# Designing a minibinder against an archaeal thioredoxin family protein

A leucine on one of the target's helices sits amid nonpolar and aromatic side chains from the starting binder. The target is a thioredoxin family protein from Archaea, and the binder has 92 residues.

Target sequence: MTKPKVTVFTMPQCPKCPAAKELVKQVGESLDIDIEEVDIKEDMVKGLQFGVASTPSVAVNEKLISRGEVPDREELIAQIKRAIG

Starting binder: GKRIKKVYKKAKKKKKMYDSGNPEKVEKEMQKMVKKMSKKKLKKLNKAGKKADEVKEDLSEEAFEKFFEKNEDLKDFNEEEQLLFILYILIL

Modelled complex:
Amino acid sequence: MTKPKVTVFTMPQCPKCPAAKELVKQVGESLDIDIEEVDIKEDMVKGLQFGVASTPSVAVNEKLISRGEVPDREELIAQIKRAIG
Amino acid sequence: GKRIKKVYKKAKKKKKMYDSGNPEKVEKEMQKMVKKMSKKKLKKLNKAGKKADEVKEDLSEEAFEKFFEKNEDLKDFNEEEQLLFILYILIL
């Protein structure tokens, strides 16, 4: 069993980013995950390596599950459970 | 300098494709470009990205030309690497 990493890609002046971060935090309270937040203005390369050009974006391990929007809660949970195995 | 004009024009064309068509395709193209870059150039790309506020107020060809002339870290970037930087800043 592996512990999935969930990455939230943000940047300054991102109105929807707080909601995405809160959603991921809430999901992490019930599922055993590592949470990483990446500011793509500070780490342009990591954003590019994941194929991120808009925020918020959320990845489970290396797979983007939402691009430029807050992910659907149930879809996020489903993707995390798939990554656990 | 002299190559930035051509690269900037190409970047603007891809930005239009991003805005009006298939943003995921453009994102995947940029992902492939960054995958080819050496670790040393990736560090330089990040350092330049942190300074990009100098260009974001204008986003003109001239602003990018001045930015590239001013930043020693970008001196050895080839046309593809220059394209990647300009395009990403235009999208952000």
């Amino acid at each position: 069993m592996t512990k999935p990493k969930v990455t939230v890609f943000t940047m300054p002046q991102c109105p929807k980013c707080p909601a995405a971060k809160e959603l991921v935090k809430q999901v992490g309270e019930s599922l055993d995950i590592d949470i990483e937040e990446v500011d793509i203005k500070e780490d342009m390369v990591k954003g590019l390596q994941f194929g991120v050009a808009s925020t918020p974006s959320v990845a489970v391990n290396e797979k983007l599950i939402s691009r430029g929007e807050v992910p659907d809660r149930e879809e996020l949970i489903a993707q995390i459970k798939r990554a656990i195995g | 300098g002299k190559r930035i004009k051509k690269v900037y024009k190409k970047a603007k064309k891809k930005k239009k494709m991003y805005d009006s068509g298939n943003p995921e395709k453009v994102e995947k193209e940029m992902q492939k470009m960054v995958k080819k870059m050496s670790k040393k150039k990736l560090k330089k790309l990040n350092k330049a990205g942190k300074k990009a506020d100098e260009v974001k107020e204008d986003l003109s060809e001239e602003a990018f030309e001045k930015f590239f002339e001013k930043n020693e870290d970008l001196k050895d970037f080839n046309e593809e690497e220059q394209l990647l930087f300009i395009l990403y800043i235009l999208i952000l």

That leucine is the target's L48, which shares its helix with M44, V45 and Q49. Substituted positions always belong to the binder, and each variant is compared with the baseline, the best design so far. All structures and effects here come from computational prediction, not from measurement.

## L to Y at position 45

Problem: The binder's L45, in helix 3, rests against target M44 and V45. Is tyrosine here likely to harm binding?

Solution: No, it is likely beneficial, and this variant becomes the baseline. The ring keeps those partners and reaches target L48, probably covering more nonpolar surface. Binder E24 and F85 lose their packing on target R67 and M44, respectively.

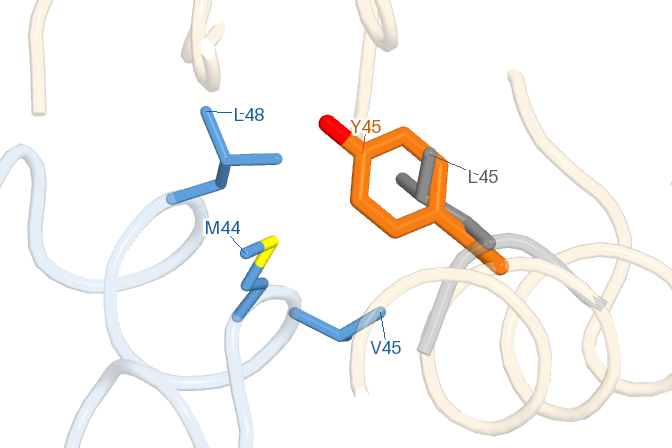
L to Y at position 45 beside target M44, V45 and L48, with the old side chain gray, the new one orange and target residues blue. Throughout, dashed lines are the polar contacts of just the one model drawn; the discussion ignores those that don't recur across predictions.

## Y to M at position 18, Q to S at 31, L to V at 92

Problem: Binder Y18 touches target A53, Q31 hydrogen-bonds to the backbone of target Q49, and L92 contacts target I40 and A53. Would you keep this variant or drop it?

Solution: Drop it; predicted binding suffers greatly. M18 and S31 only graze the target, the hydrogen bond disappears, and V92 retains just I40. Lost reach may explain this, though no single substitution can be blamed.

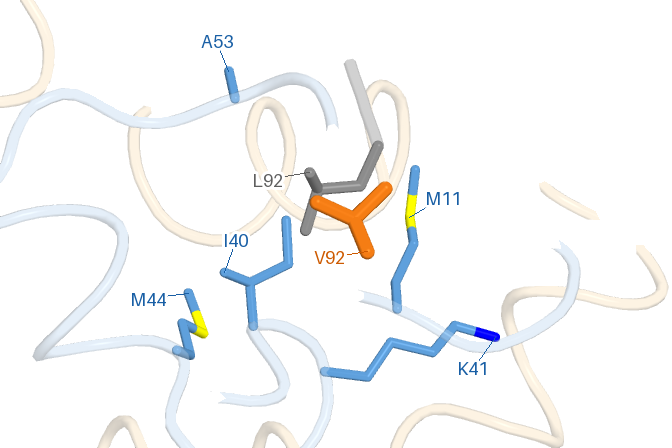
L to V at position 92, near target I40 and A53.

## Y to V at position 45, N to L at 46, L to H at 84

Problem: Binder Y45 covers target M44, V45 and L48, and L84 also meets L48. Binder N46 hydrogen-bonds to target D43 and the backbone of M44 and V45. Is the effect on affinity enhancing, neutral or detrimental?

Solution: Strongly detrimental, by prediction. No reliable bound arrangement emerges, so the new contacts are unknown. Losing both a ring and a hydrogen-bonding amide is a plausible cause.

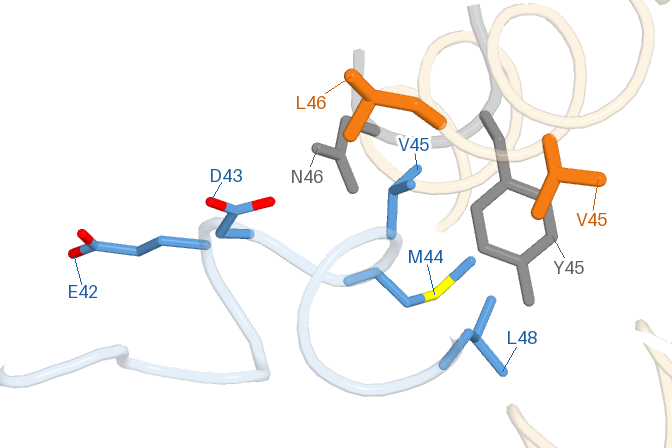
N to L at position 46 and Y to V at 45, near target D43, M44, V45 and L48.

## E to D at position 27, L to I at 42, Y to T at 88

Problem: Binder E27 forms a salt bridge with target R67, and L42 touches target V45. Binder Y88 lies against target M44, L48 and V52, hydrogen-bonding to the V52 backbone. Do these substitutions undermine the baseline?

Solution: Yes, severely in the prediction, which cannot place the binder with confidence. Removing the large ring at 88 is the most drastic change, but it is not isolated here.

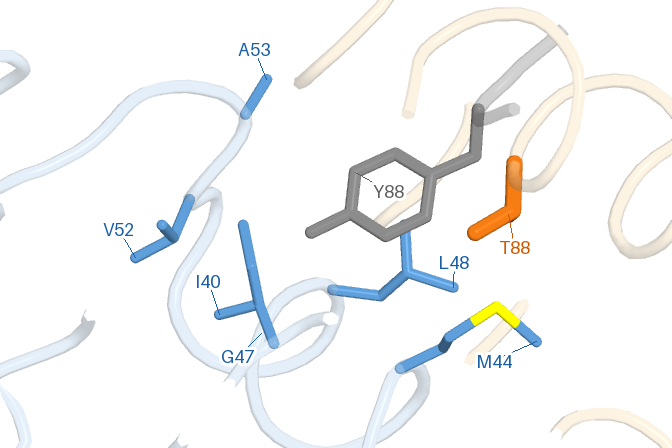
Y to T at position 88, near target M44, L48 and V52.

## N to V at position 46

Problem: Binder N46 hydrogen-bonds to target D43 and to the backbone where the target helix begins. Is valine likely to harm binding?

Solution: Yes, it is likely very harmful, and no dependable complex is predicted. Backbone NH groups at the start of a helix need acceptors, which asparagine can supply and valine's side chain cannot.

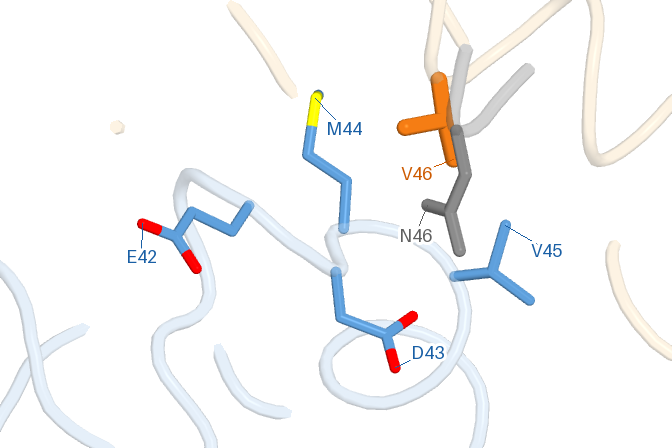
N to V at position 46, near target D43, M44 and V45.

## N to Y at position 46

Problem: Besides its hydrogen bonds, binder N46 fits against target D43 and V45. Would you keep a tyrosine variant or drop it?

Solution: Drop it; expected binding falls sharply, and the binder's placement is uncertain. Tyrosine can hydrogen-bond, but its hydroxyl probably sits too far out to replace the compact amide.

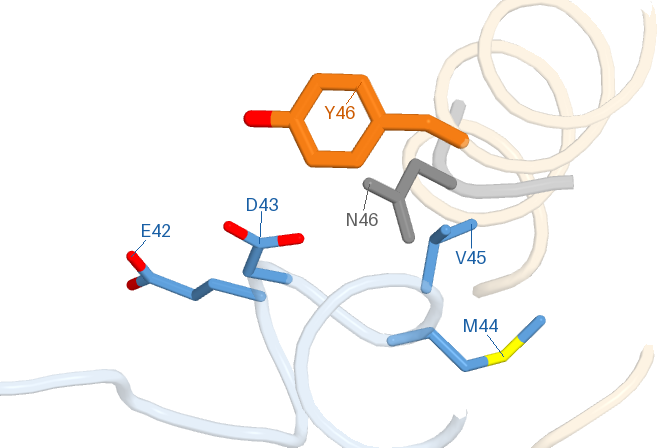
N to Y at position 46, near target D43, M44 and V45.

## Q to E at position 31, N to S at 46, K to F at 50

Problem: Binder Q31 bonds to the target's Q49 backbone, N46 to target D43 and the adjoining backbone, and K50 leans on target E42. Enhancing, neutral or detrimental for affinity?

Solution: The prediction is heavily detrimental, with no trustworthy complex to inspect. Serine may be too short to stand in for asparagine, though the other substitutions could contribute.

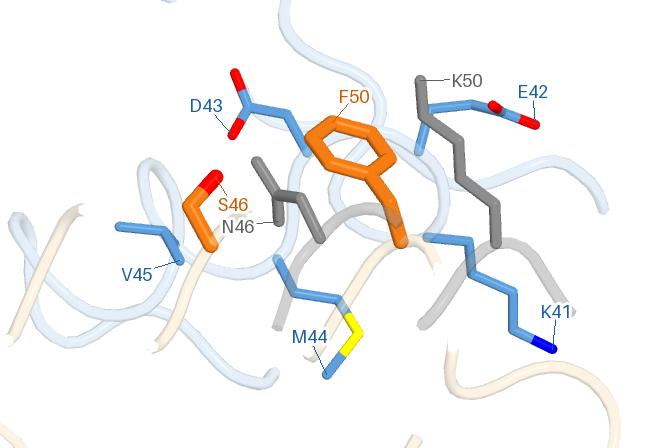
N to S at position 46 and K to F at 50, near target E42, D43 and M44.

## E to F at position 27, M to L at 30, Y to T at 88

Problem: Binder E27 contacts target A53 and R67, M30 meets target L48, and Y88 spans target M44, L48 and V52. Does this variant undermine the baseline?

Solution: Yes, by a wide predicted margin. F27 spreads over target L48, G51, V52 and A53, and L30 keeps L48. However, T88 touches only M44, and binder Y88's bond to V52 and Q31's to Q49 are gone. The added packing apparently cannot compensate.

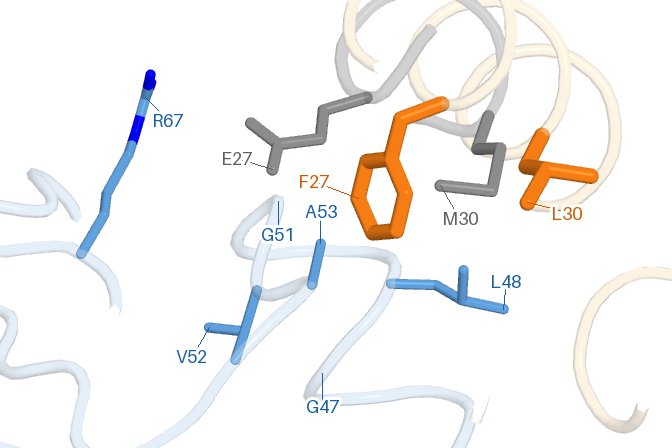
E to F at position 27 and M to L at 30, near target L48, G51, V52 and A53.

## M to L at position 30, Y to F at 45, Y to W at 88

Problem: Binder M30, Y45 and Y88 all converge on target L48, and Y88 also bonds to the target's V52 backbone. Is this set likely to harm binding?

Solution: Yes, likely harmful. L30 and F45 keep their partners, while W88 touches more of the target and bonds to the M44 backbone instead. Binder Y18 loses target A53, and L92 loses target I40, so the larger ring may be displacing neighbors.

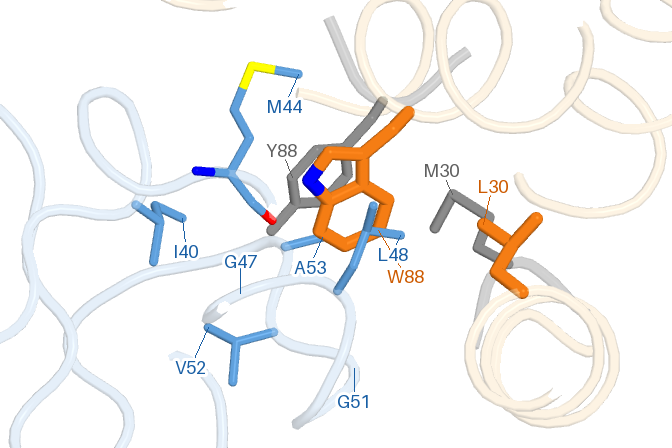
Y to W at position 88 and M to L at 30, near target M44, G47, L48 and V52.

## E to R at position 27

Problem: Binder E27, in helix 2, touches target A53 and pairs with the charge of target R67. Would you keep an arginine variant or drop it?

Solution: Keep it; predicted binding improves, giving a new baseline. R27 lies against both A53 and R67, despite bringing like charges together. Arginines can stack, but the contacts do not clearly explain the gain.

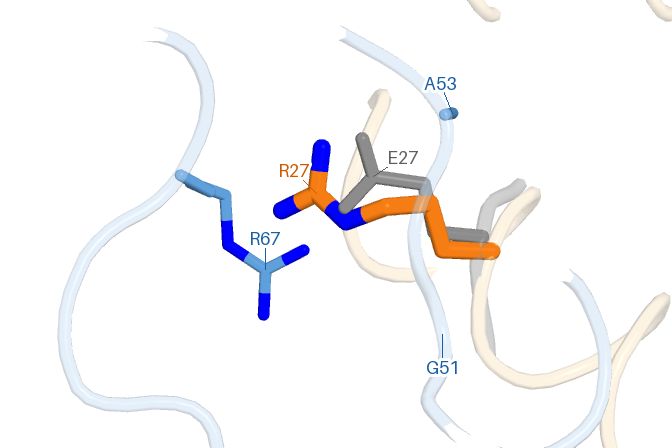
E to R at position 27, near target A53 and R67.

## L to E at position 42, Y to R at 88, I to V at 91

Problem: Binder L42 touches target V45, and I91 brushes target A53. Binder Y88 covers target M44 and L48 and bonds to the V52 backbone. Enhancing, neutral or detrimental for affinity?

Solution: Markedly detrimental, as modelled. The new residues keep the same partners, although binder Y18 loses target A53. Contacts explain little here; placing charges against nonpolar surface may be the cost.

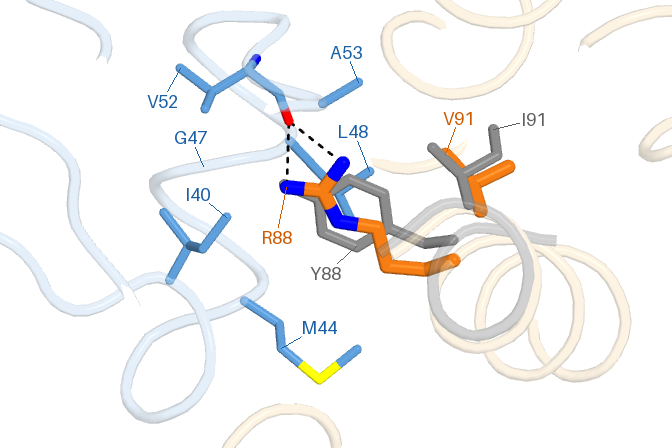
Y to R at position 88 and I to V at 91, near target M44, L48, V52 and A53.

## L to A at position 42

Problem: Binder L42 has target V45 as its partner. Does alanine undermine the baseline?

Solution: No, it keeps pace in the prediction, and the baseline stays unchanged. A42 still reaches V45, suggesting that leucine's extra bulk adds little.

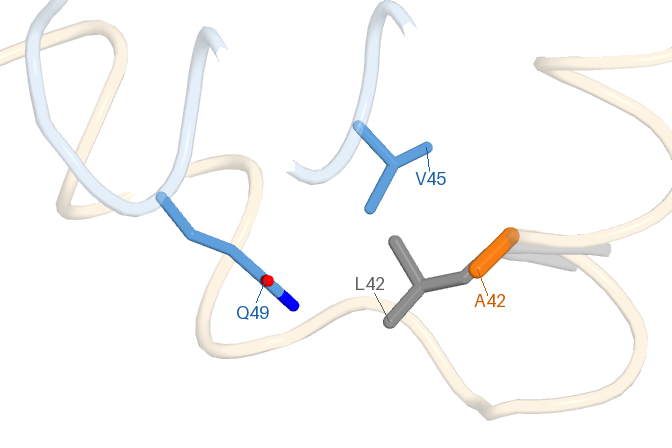
L to A at position 42, near target V45 and Q49.

## Y to F at position 45, K to R at 50, D to N at 53

Problem: Binder Y45 covers target M44, V45 and L48, K50 touches target E42, and D53 skims target K41. Is this combination likely to harm binding?

Solution: No, it is likely beneficial, and all of it enters the baseline. F45 keeps the ring's contacts, while R50 and N53 hydrogen-bond to the backbone of target E42 and K41, respectively. Binder Q31, F85 and L92 also gain packing. Securing the target loop may help, but the credit cannot be divided.

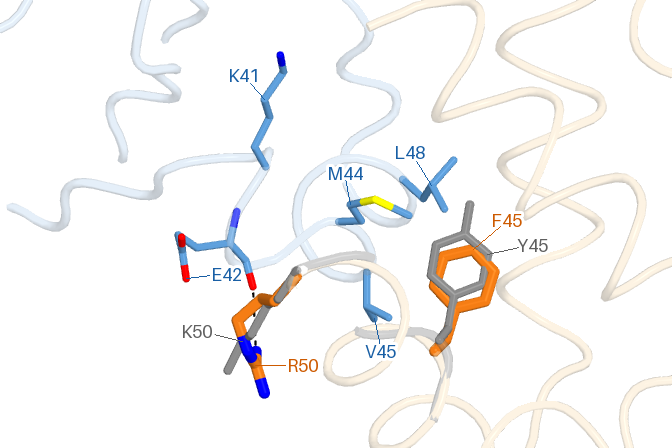
Y to F at position 45 and K to R at 50, near target E42, M44, V45 and L48.

## R to H at position 27, Q to A at 31, Y to W at 88

Problem: Binder R27 contacts target A53 and R67, while Q31 and Y88 bond to the backbone of target Q49 and V52, respectively. Would you keep this variant or drop it?

Solution: Drop it; computed binding suffers. H27 touches only target G51, A31 makes no lasting contact, and binder Y18 and V34 lose their partners. W88 again bonds to the target's M44 backbone, but its broad packing seemingly cannot offset the losses.

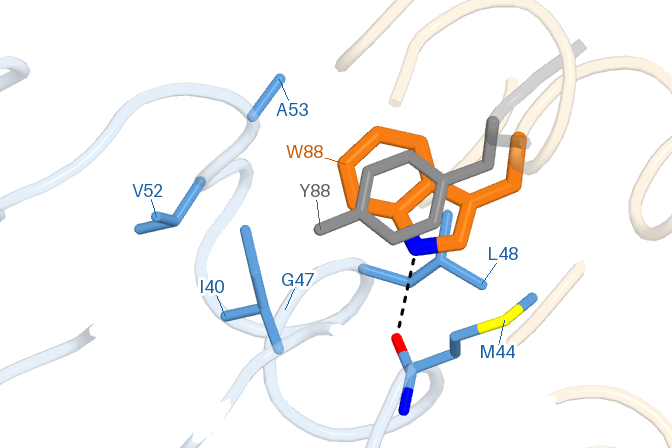
Y to W at position 88, near target M44, G47, L48 and V52.

## F to G at position 45

Problem: Binder F45 lies across target M44, V45 and L48. Is glycine enhancing, neutral or detrimental for affinity?

Solution: Severely detrimental, the prediction says. G45 holds no steady contact, and binder Q31 loses its packing on target Q49. Glycine probably leaves the nonpolar patch uncovered and may loosen the binder's helix.

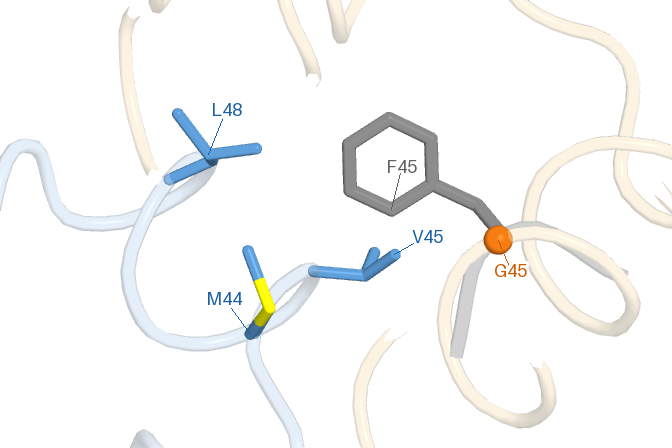
F to G at position 45, near target M44, V45 and L48.

## F to W at position 45

Problem: The same binder ring, F45, covers target M44, V45 and L48. Does tryptophan undermine the baseline?

Solution: Yes, it is predicted to, though less than glycine. W45 has the same partners, while binder Q31 again loses its packing on target Q49. The fused rings may be too bulky to sit well.

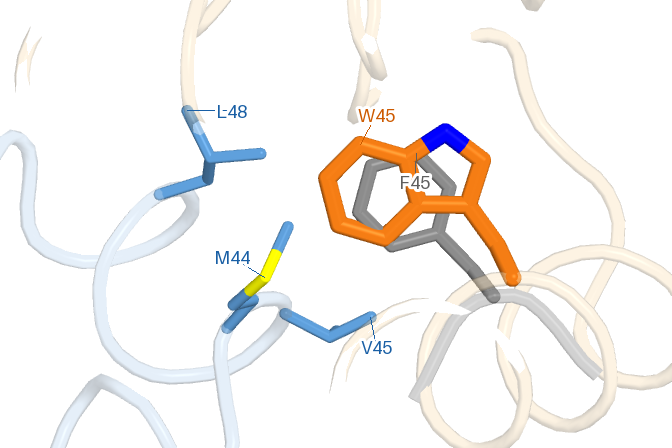
F to W at position 45, near target M44, V45 and L48.

## The final design

The best design carries E to R at position 27, L to F at 45, K to R at 50 and D to N at 53. Its interface is modelled with confidence, and its predicted binding is far better than the starting binder's.

Final binder: GKRIKKVYKKAKKKKKMYDSGNPEKVRKEMQKMVKKMSKKKLKKFNKAGRKANEVKEDLSEEAFEKFFEKNEDLKDFNEEEQLLFILYILIL

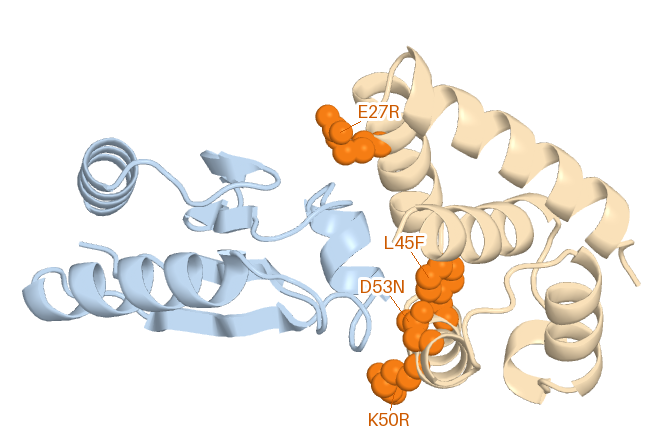
The final complex, with the target pale blue, the binder pale orange and side chains that differ from the start as orange spheres.

## What this target wants

The predictions favor covering target M44, V45 and L48 with phenylalanine or tyrosine at binder position 45, avoiding glycine and tryptophan. They favor asparagine at 46, bonded to target D43 and the start of the helix; every variant replacing it loses a reliable complex.

They also support keeping binder Y88 and Q31, which bond to the target's V52 and Q49 backbone, although these are only ever replaced alongside other residues. Binder R50 and N53, introduced together with F45, add backbone bonds along the target's loop at K41 and E42. Arginine is preferred to glutamate at binder position 27, while 42 tolerates alanine. Overall, the predictions favor well-sized rings on the nonpolar patch, bordered by polar side chains that reach the target's backbone.